Nanobody design against a fungal N-terminal domain-containing protein

The target is a fungal N-terminal domain-containing protein from Aspergillaceae, possibly a single domain of it: MEERNQNIVDYNESLRKISNSLENALKTFGPSSRQYQTIIEMLKDCLQDLENESQQQSTAQVIDADTLSIAMGFLEIGK

The starting nanobody, numbered sequentially along its chain: QVQLVESGGALVQPGGSLRLSCAASGFTIRILDVRWYRQAPGKEREWVAGMTGLGGPTSYEDSVKGRFTISRDDARNTVYLQMNSLKPEDTAVYYCNVGLVNDYWGQGTQVTVSS

Co-folded model of the target and the binder:
Amino acid sequence: MEERNQNIVDYNESLRKISNSLENALKTFGPSSRQYQTIIEMLKDCLQDLENESQQQSTAQVIDADTLSIAMGFLEIGK
Amino acid sequence: QVQLVESGGALVQPGGSLRLSCAASGFTIRILDVRWYRQAPGKEREWVAGMTGLGGPTSYEDSVKGRFTISRDDARNTVYLQMNSLKPEDTAVYYCNVGLVNDYWGQGTQVTVSS
């Protein structure tokens, strides 16, 4: 029986894309803008999914530490 | 049941050392950011140290740099804070905080630095 992995979210790619969008929106619109804040909500949703999957041990992905660290920097959680 | 339990707090003399532990149960900390906070009597809780998930970078409040070291043992699902060269101003309840988006807190462990 062959398992298909096509439904699995590529968290490294998603986080990199979201982080790039955040950096661009920050430069273009500023941190208080609707554009920036909308992307922040996308980041939170992505990270929530990742956190949930990690707790169910359902992700086989190797998450890139630098990618995760950069993304978390936009939220400043714990500071 | 999701739980964080800090331990290792004690009464020590100035210049002493302590190692705090924070054991997580009911969830896995490997990818999560981990942080230590402290709250002295009559003061607001303040951030002390942090370490990103997957063995990422550490960071420290200026007043503890060079004296405190945060670390993690993902196999034991545990976070540590090694505290050296302790000073009276380090007296506080120390709290462990863990998560990416979620916000898990322990109950705290008391550290008292006094002659």

All structures and binding effects described here were computed rather than measured.

The first step, I31A in CDR1, was computed to be strongly unfavorable. Ile31 had rested against target Leu50 and Ser54, and with alanine there the nanobody could not be placed reliably. A methyl group was probably too small to cover that hydrophobic patch.

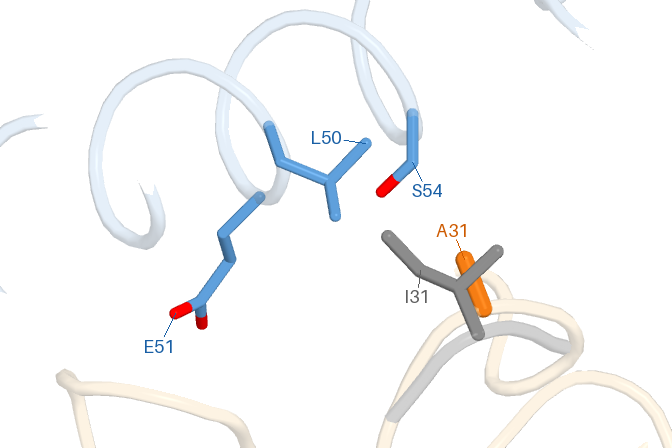
I31A is shown with the old side chain in gray, the new one in orange, and target Leu50, Glu51 and Ser54 in blue. Each close-up shows one of several predicted models, with close polar atoms joined by dashes; the text goes by what most predictions agree on, which may be fewer bonds.

With T28D, also in CDR1, predicted binding was reduced. The backbone of Thr28 had hydrogen-bonded to target Gln55, whereas Asp28 bonded backbone to backbone with target Ser54. The binder's Val2 and Phe27 settled against Gln55, and its Leu100 reached target Leu47. However, Leu32 and Leu100 lost their packing against target Glu51, and Leu100 also left target Leu68, suggesting a costly shift in pose.

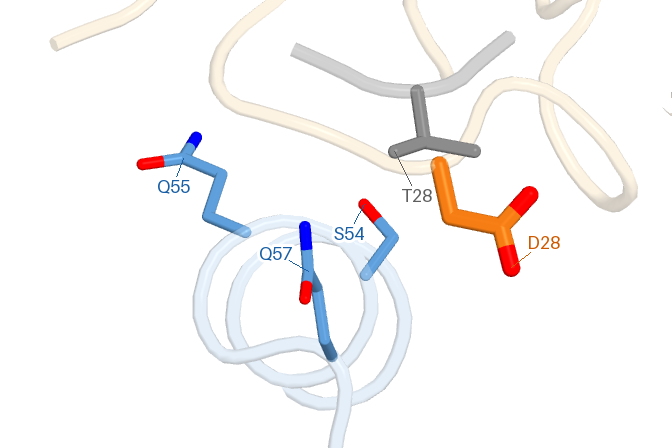
T28D is shown with target Ser54, Gln55 and Gln57.

I31R was predicted to be very harmful. No credible complex emerged, so there were no new contacts to inspect. A long, charged side chain was presumably a poor substitute for a compact hydrocarbon beside target Leu50.

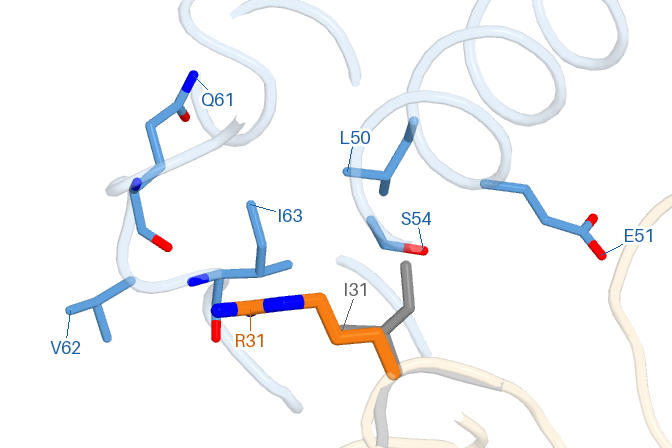
I31R, laid onto the earlier design's pose, is shown with target Leu50, Glu51, Ser54, Gln61, Val62 and Ile63.

The F27L variant was predicted to bind more tightly and became the incumbent. Both phenylalanine and leucine at this CDR1 position only grazed target Gln55, so direct contact did not explain the gain. The binder's Pro57 now met target Ser69, and the smaller side chain may have let the loops settle differently.

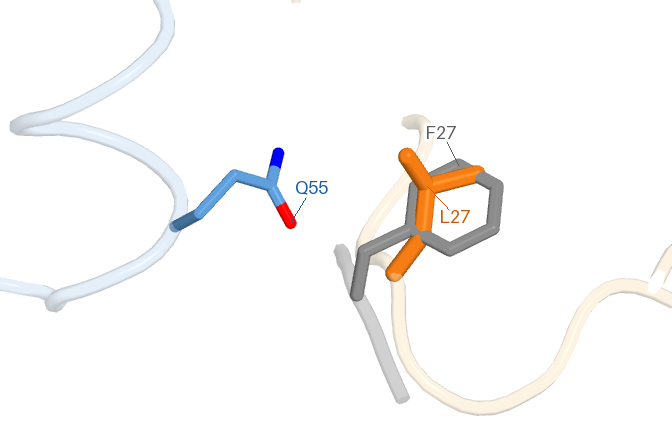
F27L is shown with target Gln55.

Predicted binding improved with T52N in CDR2, which joined F27L in the incumbent. Threonine and asparagine both lay against target Ser69, leaving no clear explanation in the contacts. The longer, polar amide may simply have fitted better beside the serine.

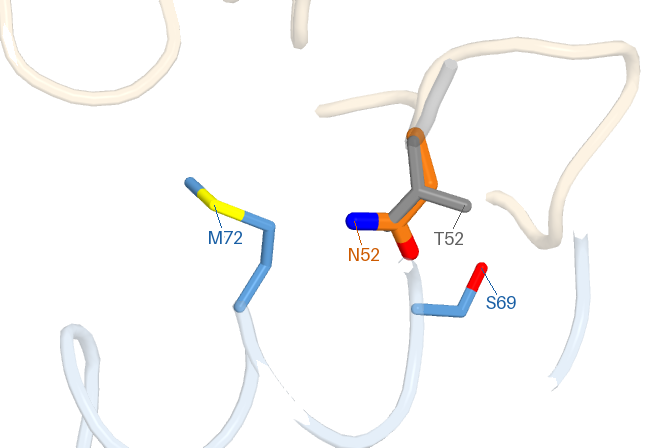
T52N is shown with target Ser69 and Met72.

The next step, L54S in CDR2, was computed to be highly unfavorable. Leu54 had covered a hydrophobic patch formed by target Ile63, Ala65 and Leu68. Serine still touched Ile63 and Ala65 and added a hydrogen bond to the Ile63 backbone, but it no longer reached Leu68. Elsewhere, the binder's Thr28 traded its bond to target Gln55 for one to target Ser54, and its Tyr104 bonded to Gln55. The new polar contacts apparently could not pay for the lost nonpolar burial.

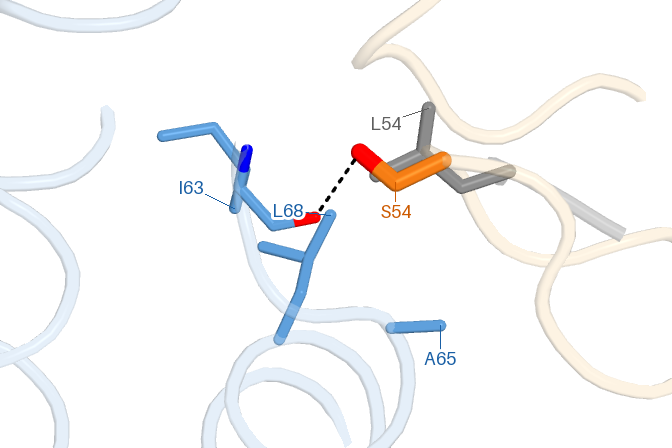
L54S is shown with target Ile63, Ala65 and Leu68.

N102S, in CDR3, greatly reduced predicted binding. Asn102 had hydrogen-bonded to target Gln48 while lying against target Glu51 and bonding to it through the backbone. Serine kept that backbone bond and made another to Glu51, but gave up both the packing and the link to Gln48. The binder's Asn52 also came away from target Ser69. The amide's reach probably mattered for spanning neighboring helical turns.

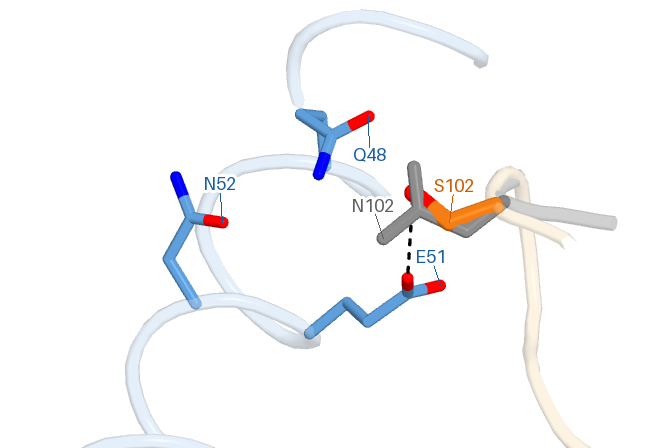
N102S is shown with target Gln48, Glu51 and Asn52.

With L27R, the nanobody was predicted to bind more weakly than the incumbent. Where leucine had only brushed target Gln55, arginine lay against it and hydrogen-bonded to target Ser54 and the backbone of target Glu51. Meanwhile, the binder's Thr28 lost its bond to Gln55. That loss, or the cost of ordering and desolvating an arginine, may have outweighed the added contacts.

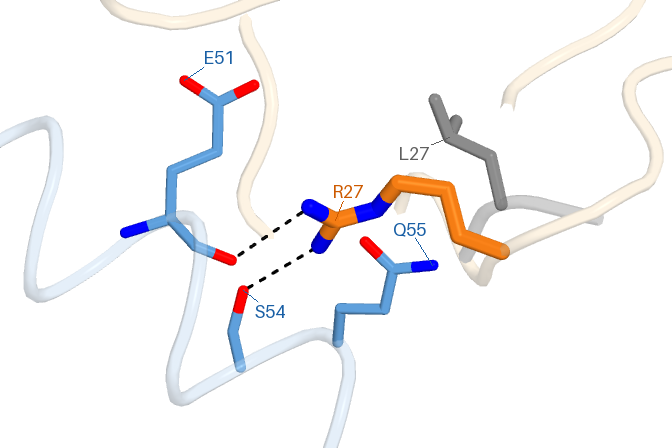
L27R is shown with target Glu51, Ser54 and Gln55.

Y104W, in CDR3, was predicted to be very harmful. Tyr104 had made only glancing contact with target Glu51, whereas tryptophan pressed against both Glu51 and Gln55. The binder's Leu27 moved onto target Ser54 and Gln55, its Thr28 switched from Gln55 to Ser54, and its Leu32 and Asn52 lost their contacts with target Glu51 and Ser69, respectively. Closer ring contact here seemed to come at the expense of the other loops.

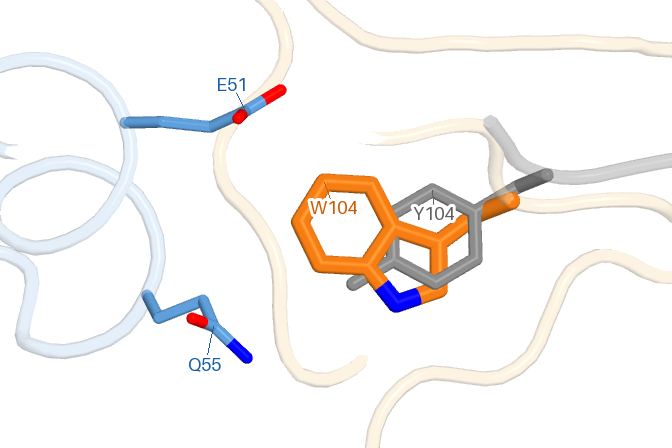
Y104W is shown with target Glu51 and Gln55.

The change N52V was computed to be unfavorable. Valine sat against target Ser69 just as asparagine had, so the contacts did not distinguish them. Its branched shape resembles the earlier threonine, hinting that the site preferred an amide's length and polarity.

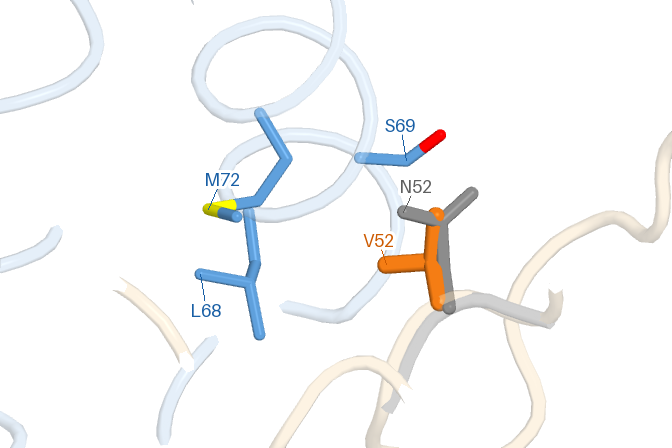
N52V is shown with target Leu68, Ser69 and Met72.

Predicted binding was sharply reduced by P57L in CDR2. Proline had nestled against target Ser69, which leucine scarcely reached. The binder's Asp33 also drew away from the like-charged target Glu76, without rescuing the design. Proline's ring may have both supplied the contact and held the loop in shape.

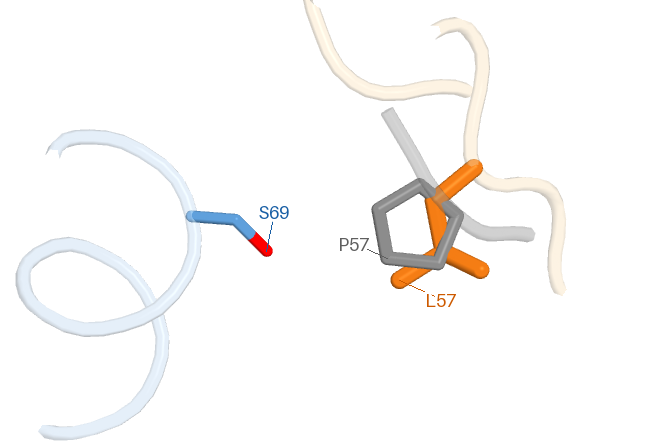
P57L is shown with target Ser69.

The Y104F variant was predicted to bind far more weakly. Phenylalanine lay more closely against target Glu51 than tyrosine had, but the binder's Thr28 again exchanged target Gln55 for Ser54, and its Ile31 lost contact with that serine. Since tryptophan also lacks the phenolic hydroxyl, that group may have helped maintain the pose, though the incumbent showed no hydrogen bond from it to the target.

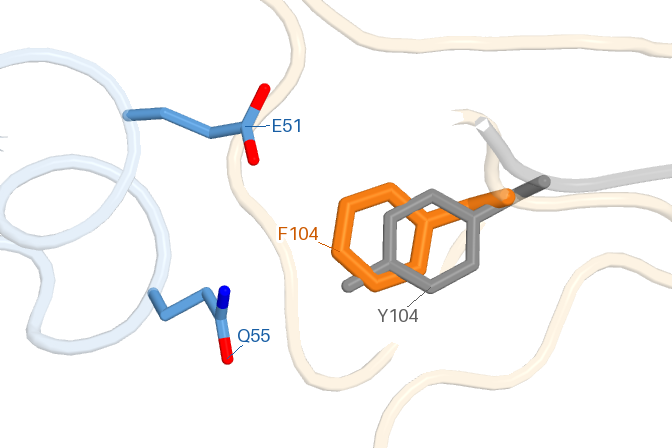
Y104F is shown with target Glu51 and Gln55.

N52S was predicted to be harmful. The shorter serine retained only marginal contact with target Ser69, so polarity alone seemed insufficient. Asparagine had now outperformed threonine, valine and serine, consistent with a need for its extra reach.

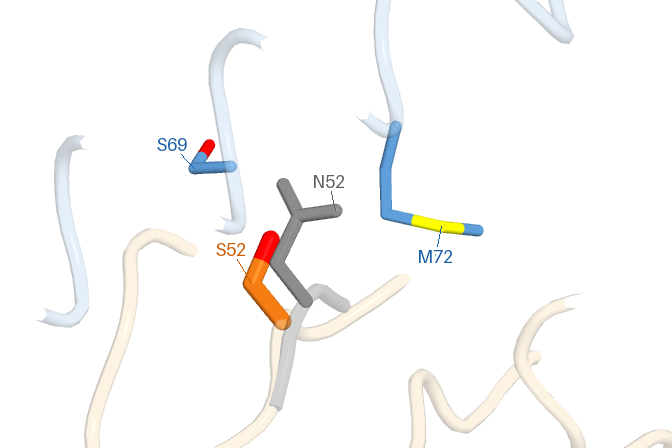
N52S is shown with target Ser69 and Met72.

In CDR3, V101Q was computed to be strongly unfavorable. Val101 had fitted among target Lys44, Leu47 and Gln48 while its backbone bonded to Glu51. With glutamine, the binding arrangement became uncertain. A longer, polar side chain probably suited this snug site poorly and may have disturbed the backbone bond.

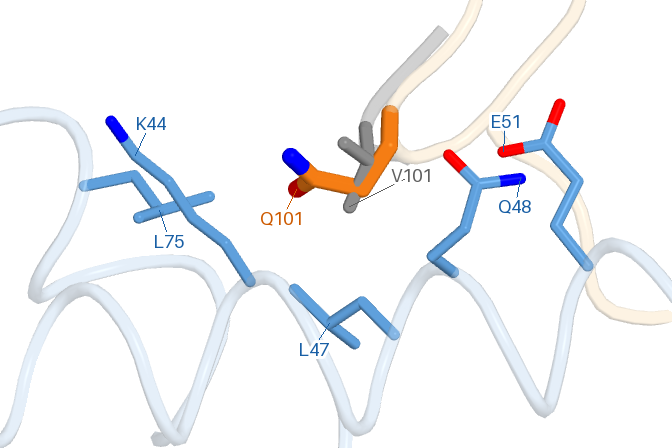
V101Q is shown with target Lys44, Leu47, Gln48, Glu51 and Leu75.

I31W reduced predicted binding severely. In the incumbent, Ile31 touched target Leu50, Ser54, Ile63 and Leu68, but tryptophan yielded no dependable model of the complex. Taken with alanine and arginine, this suggested a pocket that needed a medium-sized hydrophobic residue.

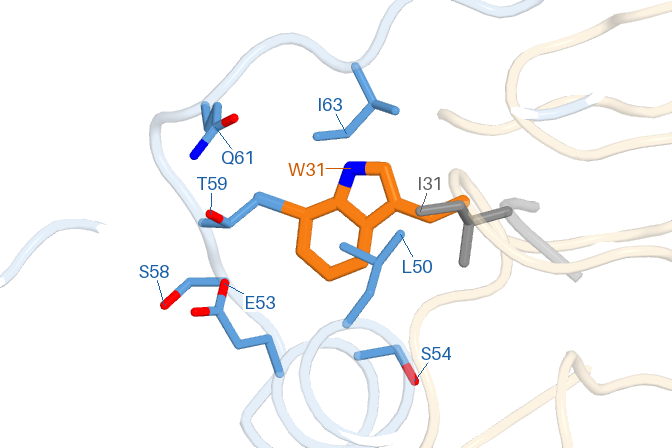
I31W is shown with target Leu50, Glu53, Ser54, Ser58, Thr59, Gln61 and Ile63.

R35T was predicted to be very harmful, leaving the nanobody without a well-defined placement. Arg35 had formed a salt bridge with target Glu76, which a short, neutral threonine could not replace. The positive charge may also have offset the repulsion between that glutamate and the binder's nearby Asp33.

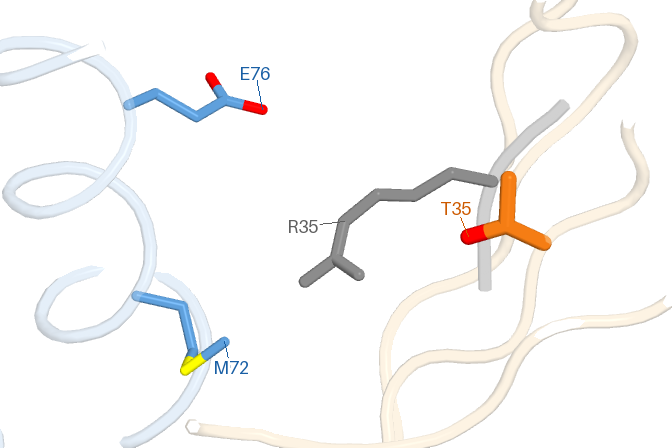
R35T is shown with target Met72 and Glu76.

The best design therefore carried F27L+T52N. It had a confidently modelled interface and was predicted to bind far more tightly than the starting nanobody.

Its sequence was: QVQLVESGGALVQPGGSLRLSCAASGLTIRILDVRWYRQAPGKEREWVAGMNGLGGPTSYEDSVKGRFTISRDDARNTVYLQMNSLKPEDTAVYYCNVGLVNDYWGQGTQVTVSS

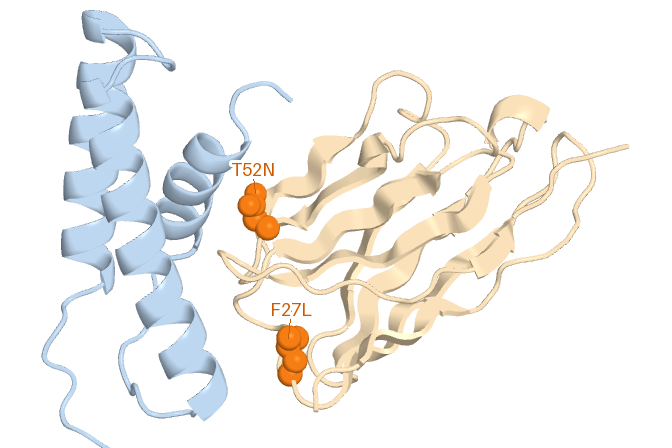
The whole final complex is shown with the target in pale blue, the binder in pale orange, and the side chains that differ from the start as orange spheres.

For this target, the predictions favor medium-sized aliphatic side chains at the core: binder Ile31 and Leu54 over the patch around target Leu50, Ile63 and Leu68, and Val101 beside target Leu47. Binder Leu100, never varied, covers target Leu68 and Met72. Polar anchors surround this core, with the backbone of binder residues 100 to 102 holding target Glu51, the Asn102 amide reaching target Gln48, and Arg35 pairing with target Glu76. At the edges, the predictions favor binder Asn52 and Pro57 against target Ser69, along with Leu27, Thr28 and Tyr104 near target Gln55.

They disfavor shrinking, enlarging or adding charge to binder position 31, putting polar residues at 54 or 101, and removing the positive charge at 35. They also argue against adding contacts at the expense of the existing fit, since every change that broke the binder's backbone bond from position 28 to target Gln55 reduced predicted binding, whatever it gained elsewhere.